# Mutating a minibinder against an HxlR family transcriptional regulator

The target was an HxlR family transcriptional regulator from Actinomycetes.

Target sequence, possibly one domain of the protein: MMVSASTAQPTAEVTPRTCDAELTRAFGFLGKRWTGVLMGTLIQGAAGYAELKRALGISDATLTDRLAELTEAGLVARTVDPGPPVTVSYGLTEDGFALSPALEALVTWARHHLKSEDGK

Starting minibinder sequence: SNMAAKILLIMLLFVFLFNDFLQQNPGASDKQLDKFADMLGKFLKKQISKKAGKKFAKEAKKVLKKNKDLSDDEAYDKFSEFVLEFFEKLMQ

Co-folded model of the target and the binder:
């Protein structure tokens, strides 16, 4: 029987530098194929499913899964405009907008360092 | 820490670059895969060490070629798994 409250959860102790566990968790989410590109695309504005698929050249199965995962994480919202005509769009939430510029800055910084190494 | 943040950035860059590589090089040859792996190894050589860069390139070549006949999604997932495993060991 699982007990939810717990002596197993230290509340006051700050574990010094658990960045490795956070690194693994962040990479497991942000490093999935298409996740960063989808968020980067949506910074420019909300888009429909067909528009996203065409822009990225992504399969239906993968796009559906990534949009579901981003929606579950609270980073993307699906909006239905009843119309006419009825339209469906995907856009970043407030949390999604907060995260995407940080991701872009990280990618930009890394590209800068890669260029200085290889000139590409 | 700074090192953990630097490693995360490198890992994300590597998988973003591989996604771009897959888009630009459908049906990549062994030579193209080797060149891609060598490019990443040279970057890692400068950012971490010569030893890490050489080891990465050698191991990445094996992983990329082993998985070349998988779908792009599967090849990406295998490469991403390799990247995580490599850098987890590096940080030990």
């Amino acid at each position: 029987m699982m007990v939810s409250a717990s002596t197993a959860q230290p509340t006051a102790e700050v574990t010094p530098r658990t960045c490795d566990a956070e690194l693994t968790r962040a990479f497991g989410f942000l490093g999935k194929r298409w996740t960063g590109v989808l968020m980067g695309t949506l910074i420019q504005g909300a888009a429909g499913y067909a528009e996203l698929k065409r822009a990225l050249g992504i399969s239906d199965a993968t796009l559906t899964d990534r949009l579901a995962e981003l929606t579950e994480a609270g980073l993307v919202a699906r909006t239905v405009d009843p119309g006419p005509p009825v339209t469906v769009s995907y856009g970043l939430t407030e949390d999604g907008f907060a995260l995407s510029p940080a991701l872009e800055a990280l990618v930009t910084w890394a590209r800068h360092h890669l260029k200085s190494e290889d000139g590409k | 820490s700074n090192m953990a943040a630097k490693i995360l950035l490198i890992m994300l860059l590597f998988v973003f670059l591989f996604n771009d590589f897959l888009q630009q090089n459908p049906g990549a040859s062994d030579k193209q895969l080797d060149k891609f792996a060598d490019m990443l190894g040279k970057f890692l050589k400068k950012q971490i060490s010569k030893k890490a860069g050489k080891k990465f390139a050698k191991e990445a070549k094996k992983v990329l070629k082993k998985n070349k006949d998988l779908s792009d999604d599967e090849a990406y997932d295998k490469f991403s798994e390799f990247v995580l495993e490599f850098f987890e060991k590096l940080m030990q």

All structures and binding effects described here were predicted computationally and should not be taken as experimental results.

## 1. L12->V and N19->Y

Together, L12->V and N19->Y in binder helix 1 were predicted to destabilize the complex severely relative to the starting design, which remained the reference. Binder L12 had rested against target F27 and L30, while binder N19 had hydrogen bonded to target R33. The variant could not be placed reliably on the target, so its contacts were unknown. Shortening a hydrophobic side chain and replacing a small polar one with a ring could each have hurt.

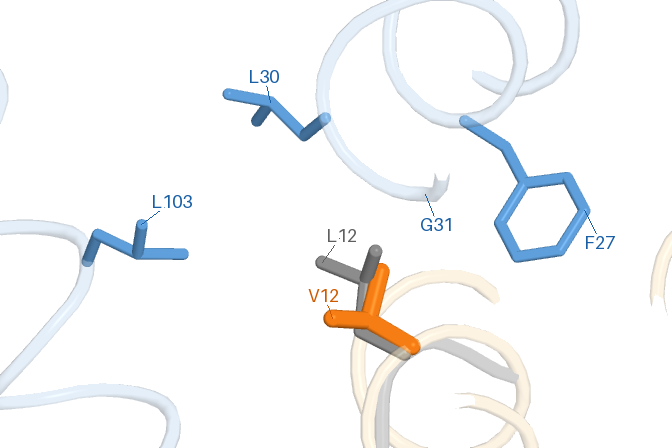
L12->V overlaid on the reference pose, with the old side chain in gray, the new one in orange, and target F27, L30, G31 and L103 in blue. Each close-up shows one of several predicted models, with close polar atoms joined by dashes; a bond that most other predictions lack is treated as absent in the text.

## 2. D72->P

D72->P in binder helix 4 left the predicted stability about the same and was not kept. Aspartate and proline both only grazed target R33, which suggested that the negative charge here contributed little.

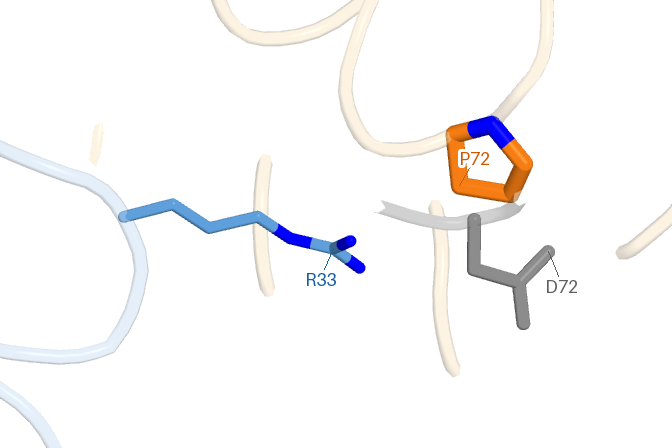
D72->P beside target R33.

## 3. Y76->E

The helix 4 mutation Y76->E was predicted to destabilize the complex greatly and was dropped. The tyrosine had hydrogen bonded to the backbone of target G31 and lain against target K32 and R33. With glutamate, no dependable binding pose emerged. An acid might look attractive beside basic residues, but lysine and arginine also have long aliphatic stems, and this site probably needed the flat surface and reach of tyrosine.

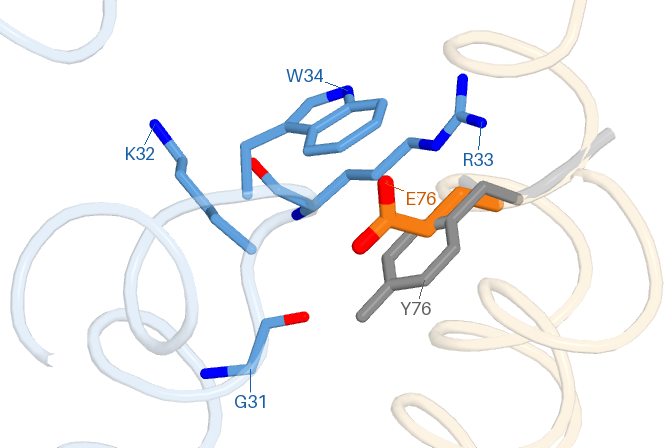
Y76->E overlaid on the reference pose, with target G31, K32, R33 and W34.

## 4. D72->Y

With D72->Y, the prediction was a less stable complex, and the reference stayed as it was. Like the aspartate, the tyrosine made only marginal contact with target R33, so the contacts did not explain the result. Loss of charge alone was an unlikely cause, since proline had been tolerated.

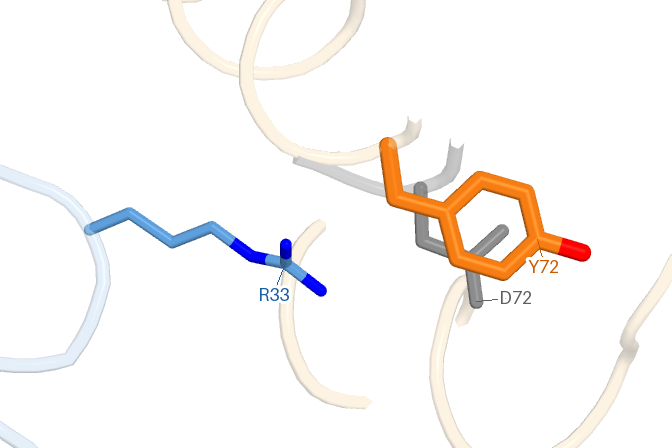
D72->Y next to target R33.

## 5. F16->Y

F16->Y in helix 1 was predicted to stabilize the complex, and this variant became the reference. Phenylalanine had sat against target L103 and V107. Tyrosine instead contacted target G36 and L106 and formed a hydrogen bond to the backbone of target L30.

Burying a hydroxyl is usually costly unless it finds a partner. Here the target backbone supplied one, so the gain probably came from adding a directional bond while retaining an aromatic ring.

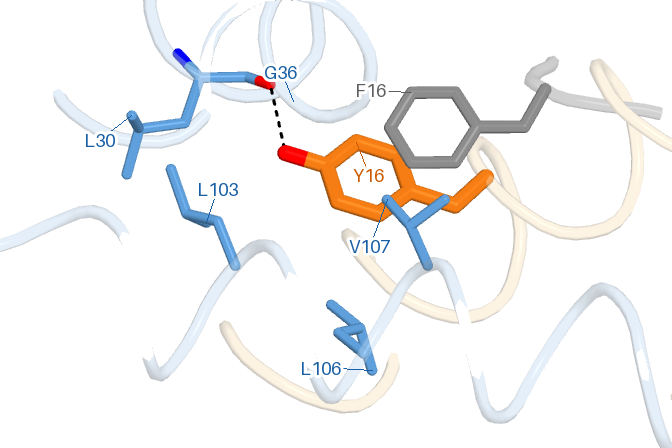
F16->Y among target L30, G36, L103, L106 and V107.

## 6. M39->H

In helix 2, M39->H had little predicted effect on stability and was not carried forward. Methionine had leaned on target L114, whereas histidine only brushed target H113 and E117. The methionine contact therefore seemed dispensable.

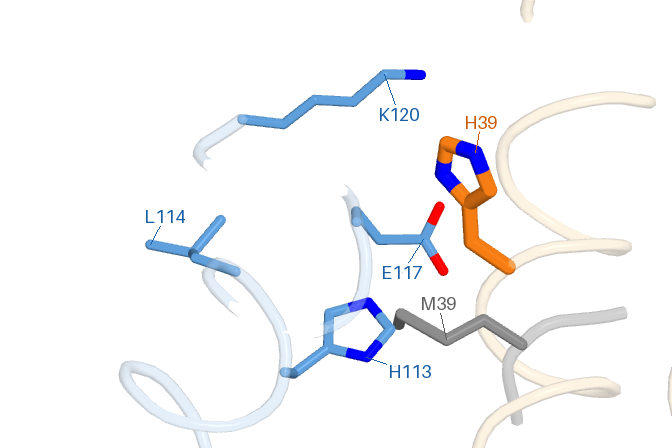
M39->H with target H113, L114, E117 and K120.

## 7. L17->F

The helix 1 mutation L17->F was predicted neither to stabilize nor to destabilize the complex, so the reference was unchanged. Leucine had scarcely reached target L114, and phenylalanine settled against target A110 and L114. The added hydrophobic contact brought no evident benefit.

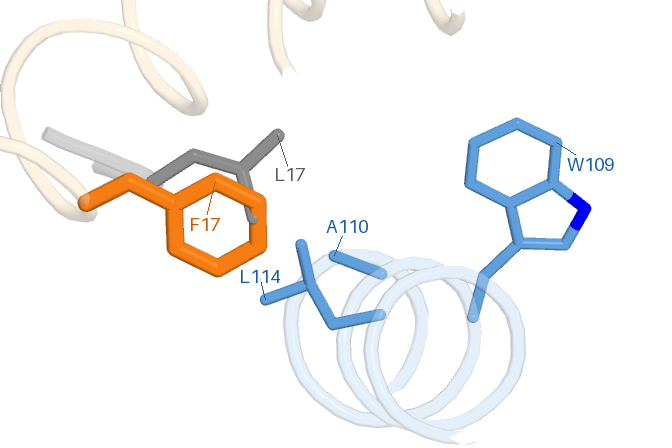
L17->F near target W109, A110 and L114.

## 8. L13->A and L17->A

Combining L13->A and L17->A in helix 1 was predicted to stabilize the complex, and both entered the reference. Binder L13 had contacted target L106 and A110, while A13 met target W109. Binder A17 sat against target L114, which the longer leucine had hardly touched. Elsewhere, binder L12 gained contact with target L106, binder F14 reached target L114, and binder D20 formed a salt bridge with target R111.

Smaller side chains may have let the helix seat more closely and bring their neighbors into play. Neither alanine was tested alone, so the credit belonged to the pair.

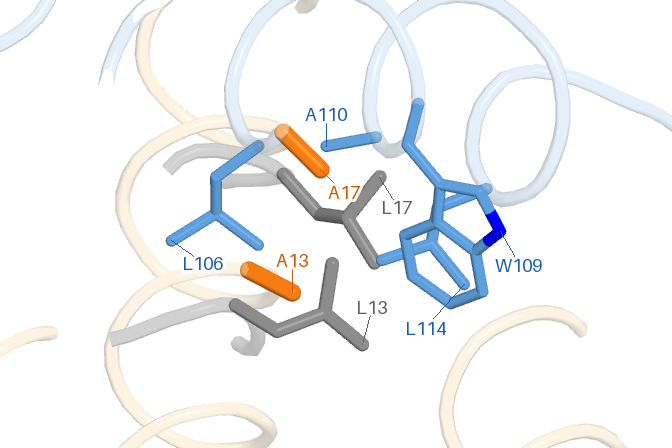
L13->A and L17->A with target L106, W109, A110 and L114.

## 9. A4->K and F14->M

Predicted stability was essentially unchanged by A4->K with F14->M in helix 1, and neither was kept. Alanine had only skimmed target C19 and L23, whereas lysine lay against both and formed a salt bridge with target E22. However, binder M14 lacked the phenylalanine's contact with target L114, and binder I7 lost target L23. The gains and losses may have canceled, or all may have been minor.

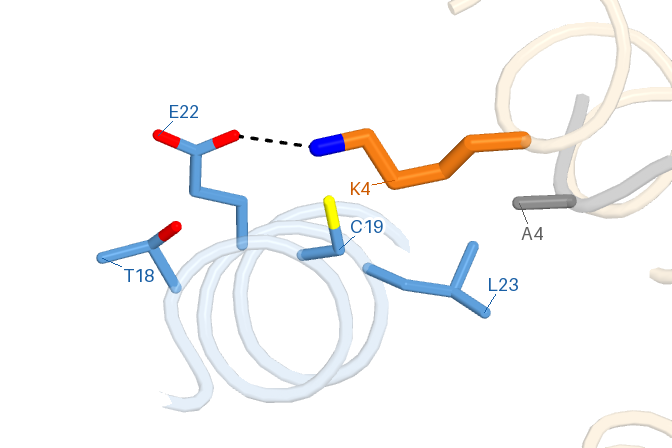
A4->K with target T18, C19, E22 and L23.

## 10. K35->R and L40->F

The helix 2 pair K35->R and L40->F was predicted to be neutral and was set aside. Neither lysine nor arginine at binder position 35 engaged the target consistently. Binder L40 had rested on target L114, which F40 only grazed, and binder L8 lost contact with target L23. Those losses were apparently tolerable.

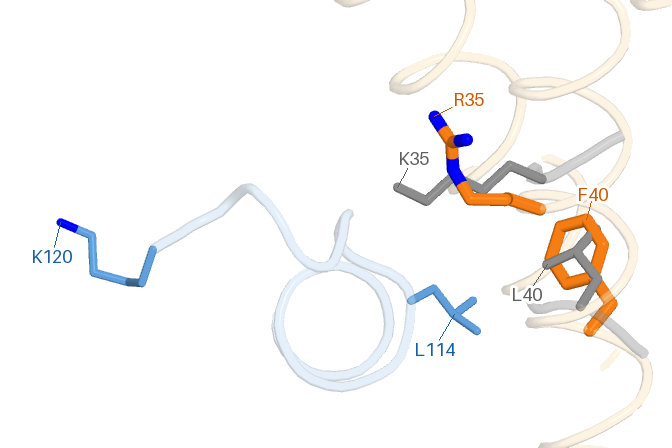
K35->R and L40->F with target L114 and K120.

## 11. S1->R

At the binder's N-terminus, S1->R was predicted to destabilize the complex, so serine stayed. It had lightly touched target C19, while arginine found no lasting partner. Farther away, binder F14 lost target L114 and binder D20 no longer lay against target R111. This hinted at a shifted pose, though the local contacts gave no clear cause.

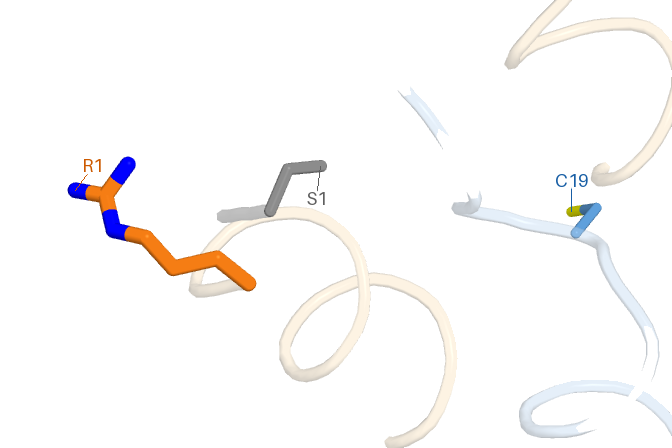
S1->R near target C19.

## 12. Y16->M and L84->I

A variant carrying Y16->M in helix 1 and L84->I in helix 4 was predicted to destabilize the complex sharply and was discarded. Methionine retained the tyrosine's contacts with target L106 and V107 but lost target G36 and the hydrogen bond to the target L30 backbone. Isoleucine kept the leucine's contact with target F27 but lost target T24. Binder F14 and V83 also came away from target L114 and F27, respectively.

Given variant 5, removing the tyrosine was a plausible cause. Still, beta-branched isoleucine suits helices less well than leucine, and the two effects were not separated.

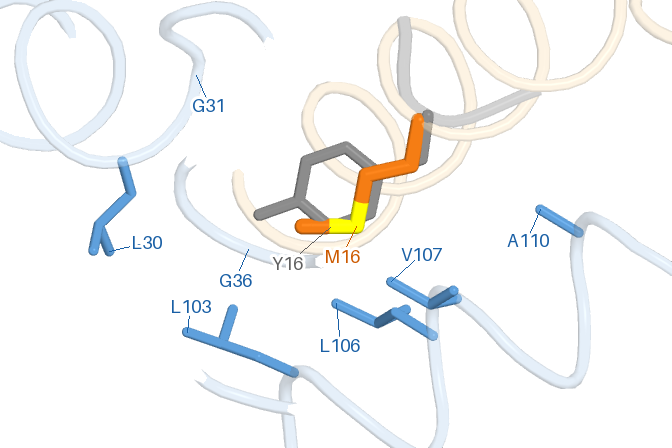
Y16->M amid target residues including L30, G36, L106 and V107.

## 13. M11->L

M11->L in helix 1 made no appreciable difference to predicted stability and was not adopted. Both side chains covered target L23 and F27, suggesting that either hydrophobic residue could serve. Other contacts were reshuffled: target L114 exchanged binder F14 and A17 for binder D20 and F36, binder A17 met target A110, and binder L8 lost target L23.

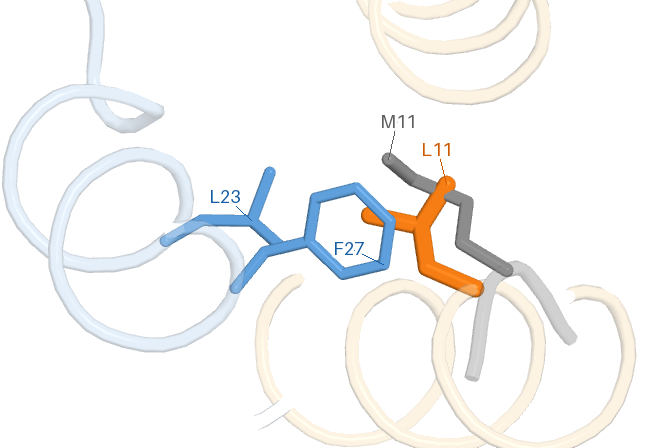
M11->L beside target L23 and F27.

## 14. F43->A

The helix 2 mutation F43->A was predicted to stabilize the complex and joined the reference. Phenylalanine had contacted target W109 and L114, whereas alanine sat against target H113. Binder L9, I10 and Q47 all gained contact with target W109. In exchange, binder Y16, A17 and D20 no longer lay against target V107, L114 and R111, respectively.

The phenyl ring may have been crowding the target's tryptophan, so that removing it let other binder side chains close around the indole.

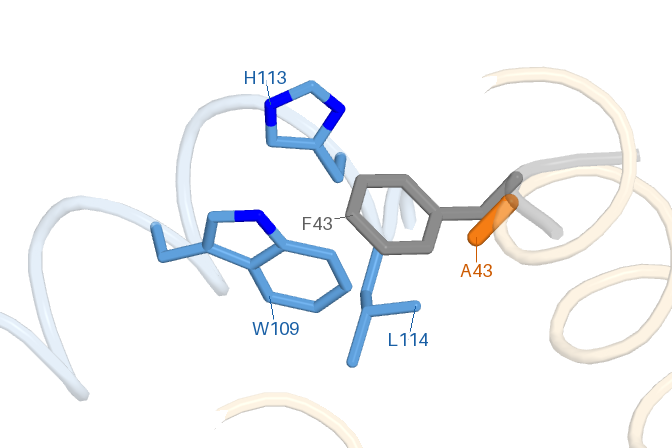
F43->A with target W109, H113 and L114.

## 15. A13->E

Introducing A13->E in helix 1 was predicted to destabilize the complex, and alanine was retained. Glutamate kept the alanine's contact with target W109 and added target L106. Binder Y16 regained target V107, and binder D20 formed a salt bridge with target R111. However, binder L9 and I10 lost target W109, and binder L8 lost target L23. A larger, charged side chain in these nonpolar surroundings probably carried a desolvation cost and disturbed the fit around the tryptophan.

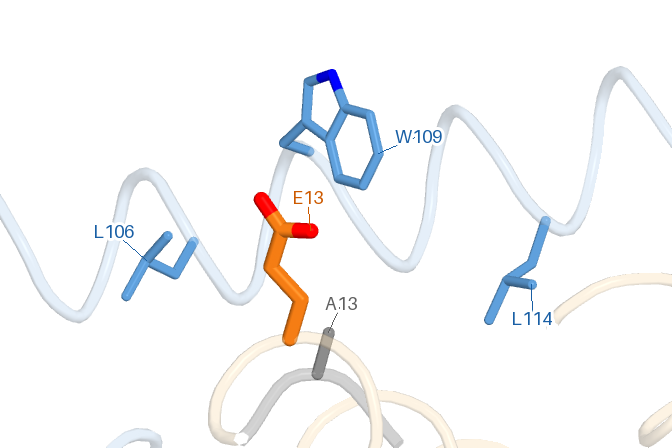
A13->E near target L106, W109 and L114.

## 16. L84->Y

With L84->Y in helix 4, the complex was predicted to be about as stable as before, and the reference kept leucine. Tyrosine preserved the contacts with target T24 and F27 and added a hydrogen bond to that threonine, while binder V83 lost target F27. Unlike in variant 5, the new bond came with no net gain, perhaps because the lost contact offset it.

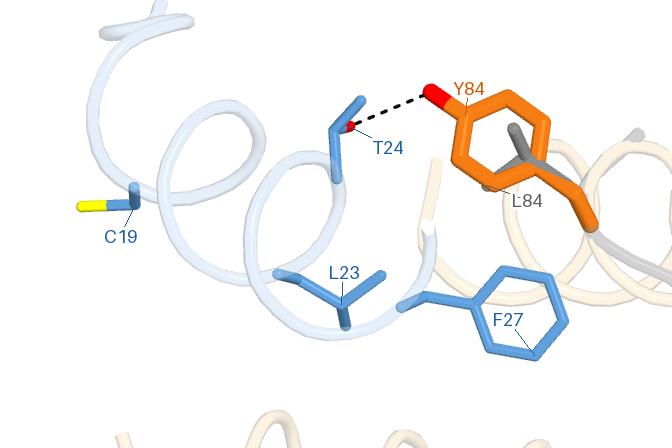
L84->Y with target C19, L23, T24 and F27.

## 17. M39->L

M39->L in helix 2 was neutral for predicted stability and was not kept. Methionine had touched target L114 and K115, while leucine reached only the former. Along with the earlier histidine, this pointed to a permissive position.

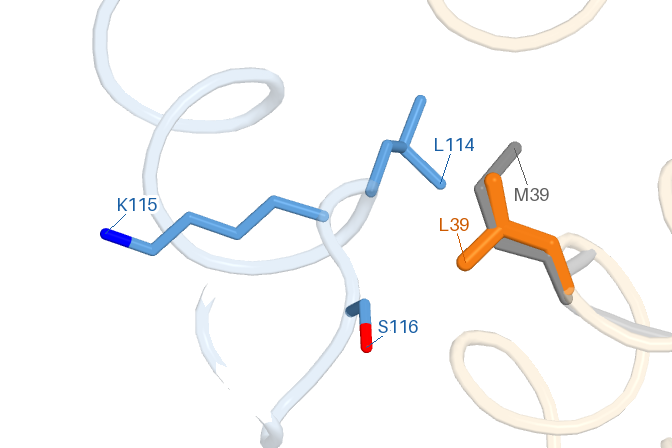
M39->L beside target L114, K115 and S116.

## 18. N19->W

For N19->W in helix 1, the prediction was a strongly destabilized complex, so asparagine stayed. Tryptophan lay against target R33 and W34 but lacked the asparagine's hydrogen bond to that arginine. Binder Q23 lost both its contact with target W34 and its hydrogen bond to the target L56 backbone. Binder M39 also lost target K115, although binder D73 gained packing against target R33. The bulky ring probably disrupted polar interactions that extra surface could not replace.

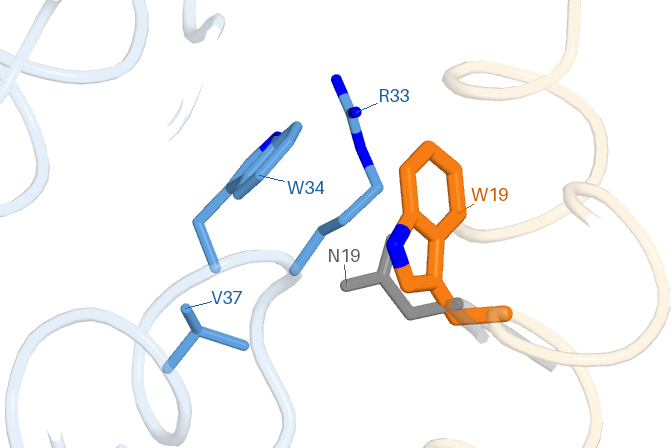
N19->W with target R33, W34 and V37.

## The final design and what the predictions favored

The best design was variant 14, which carried L13->A, F16->Y, L17->A and F43->A and was predicted to form a far more stable complex than the starting design.

Final sequence: SNMAAKILLIMLAFVYAFNDFLQQNPGASDKQLDKFADMLGKALKKQISKKAGKKFAKEAKKVLKKNKDLSDDEAYDKFSEFVLEFFEKLMQ

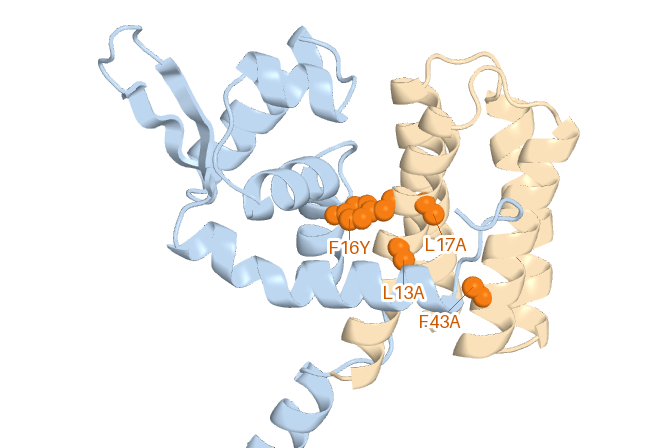
The final complex, with the target in pale blue, the binder in pale orange, and side chains that differ from the start as orange spheres.

The predictions favored a hydrophobic face on binder helix 1, where I7, L8, M11, L12 and V15 covered the target patch around L23, F27 and L30, helped by binder V83 and L84. At binder position 16 they favored tyrosine, whose hydroxyl could reach the target L30 backbone.

Around target R33, the favored binder residues were a compact, hydrogen-bonding N19 and an aromatic Y76 bonded to the target G31 backbone. Binder D73 added a salt bridge to the arginine, and binder Q23 engaged target W34 and L56. Facing target W109, H113 and L114, the predictions preferred alanine at binder positions 13 and 17, tested as a pair, and at 43, apparently leaving room for binder L9, I10, F14 and Q47 to surround the tryptophan.

In the binder, the predictions argued against a bulky aromatic at 19, glutamate at 13 or 76, tyrosine at 72, arginine at 1, and Y16->M combined with L84->I. Binder positions 11 and 39 tolerated the substitutions tried.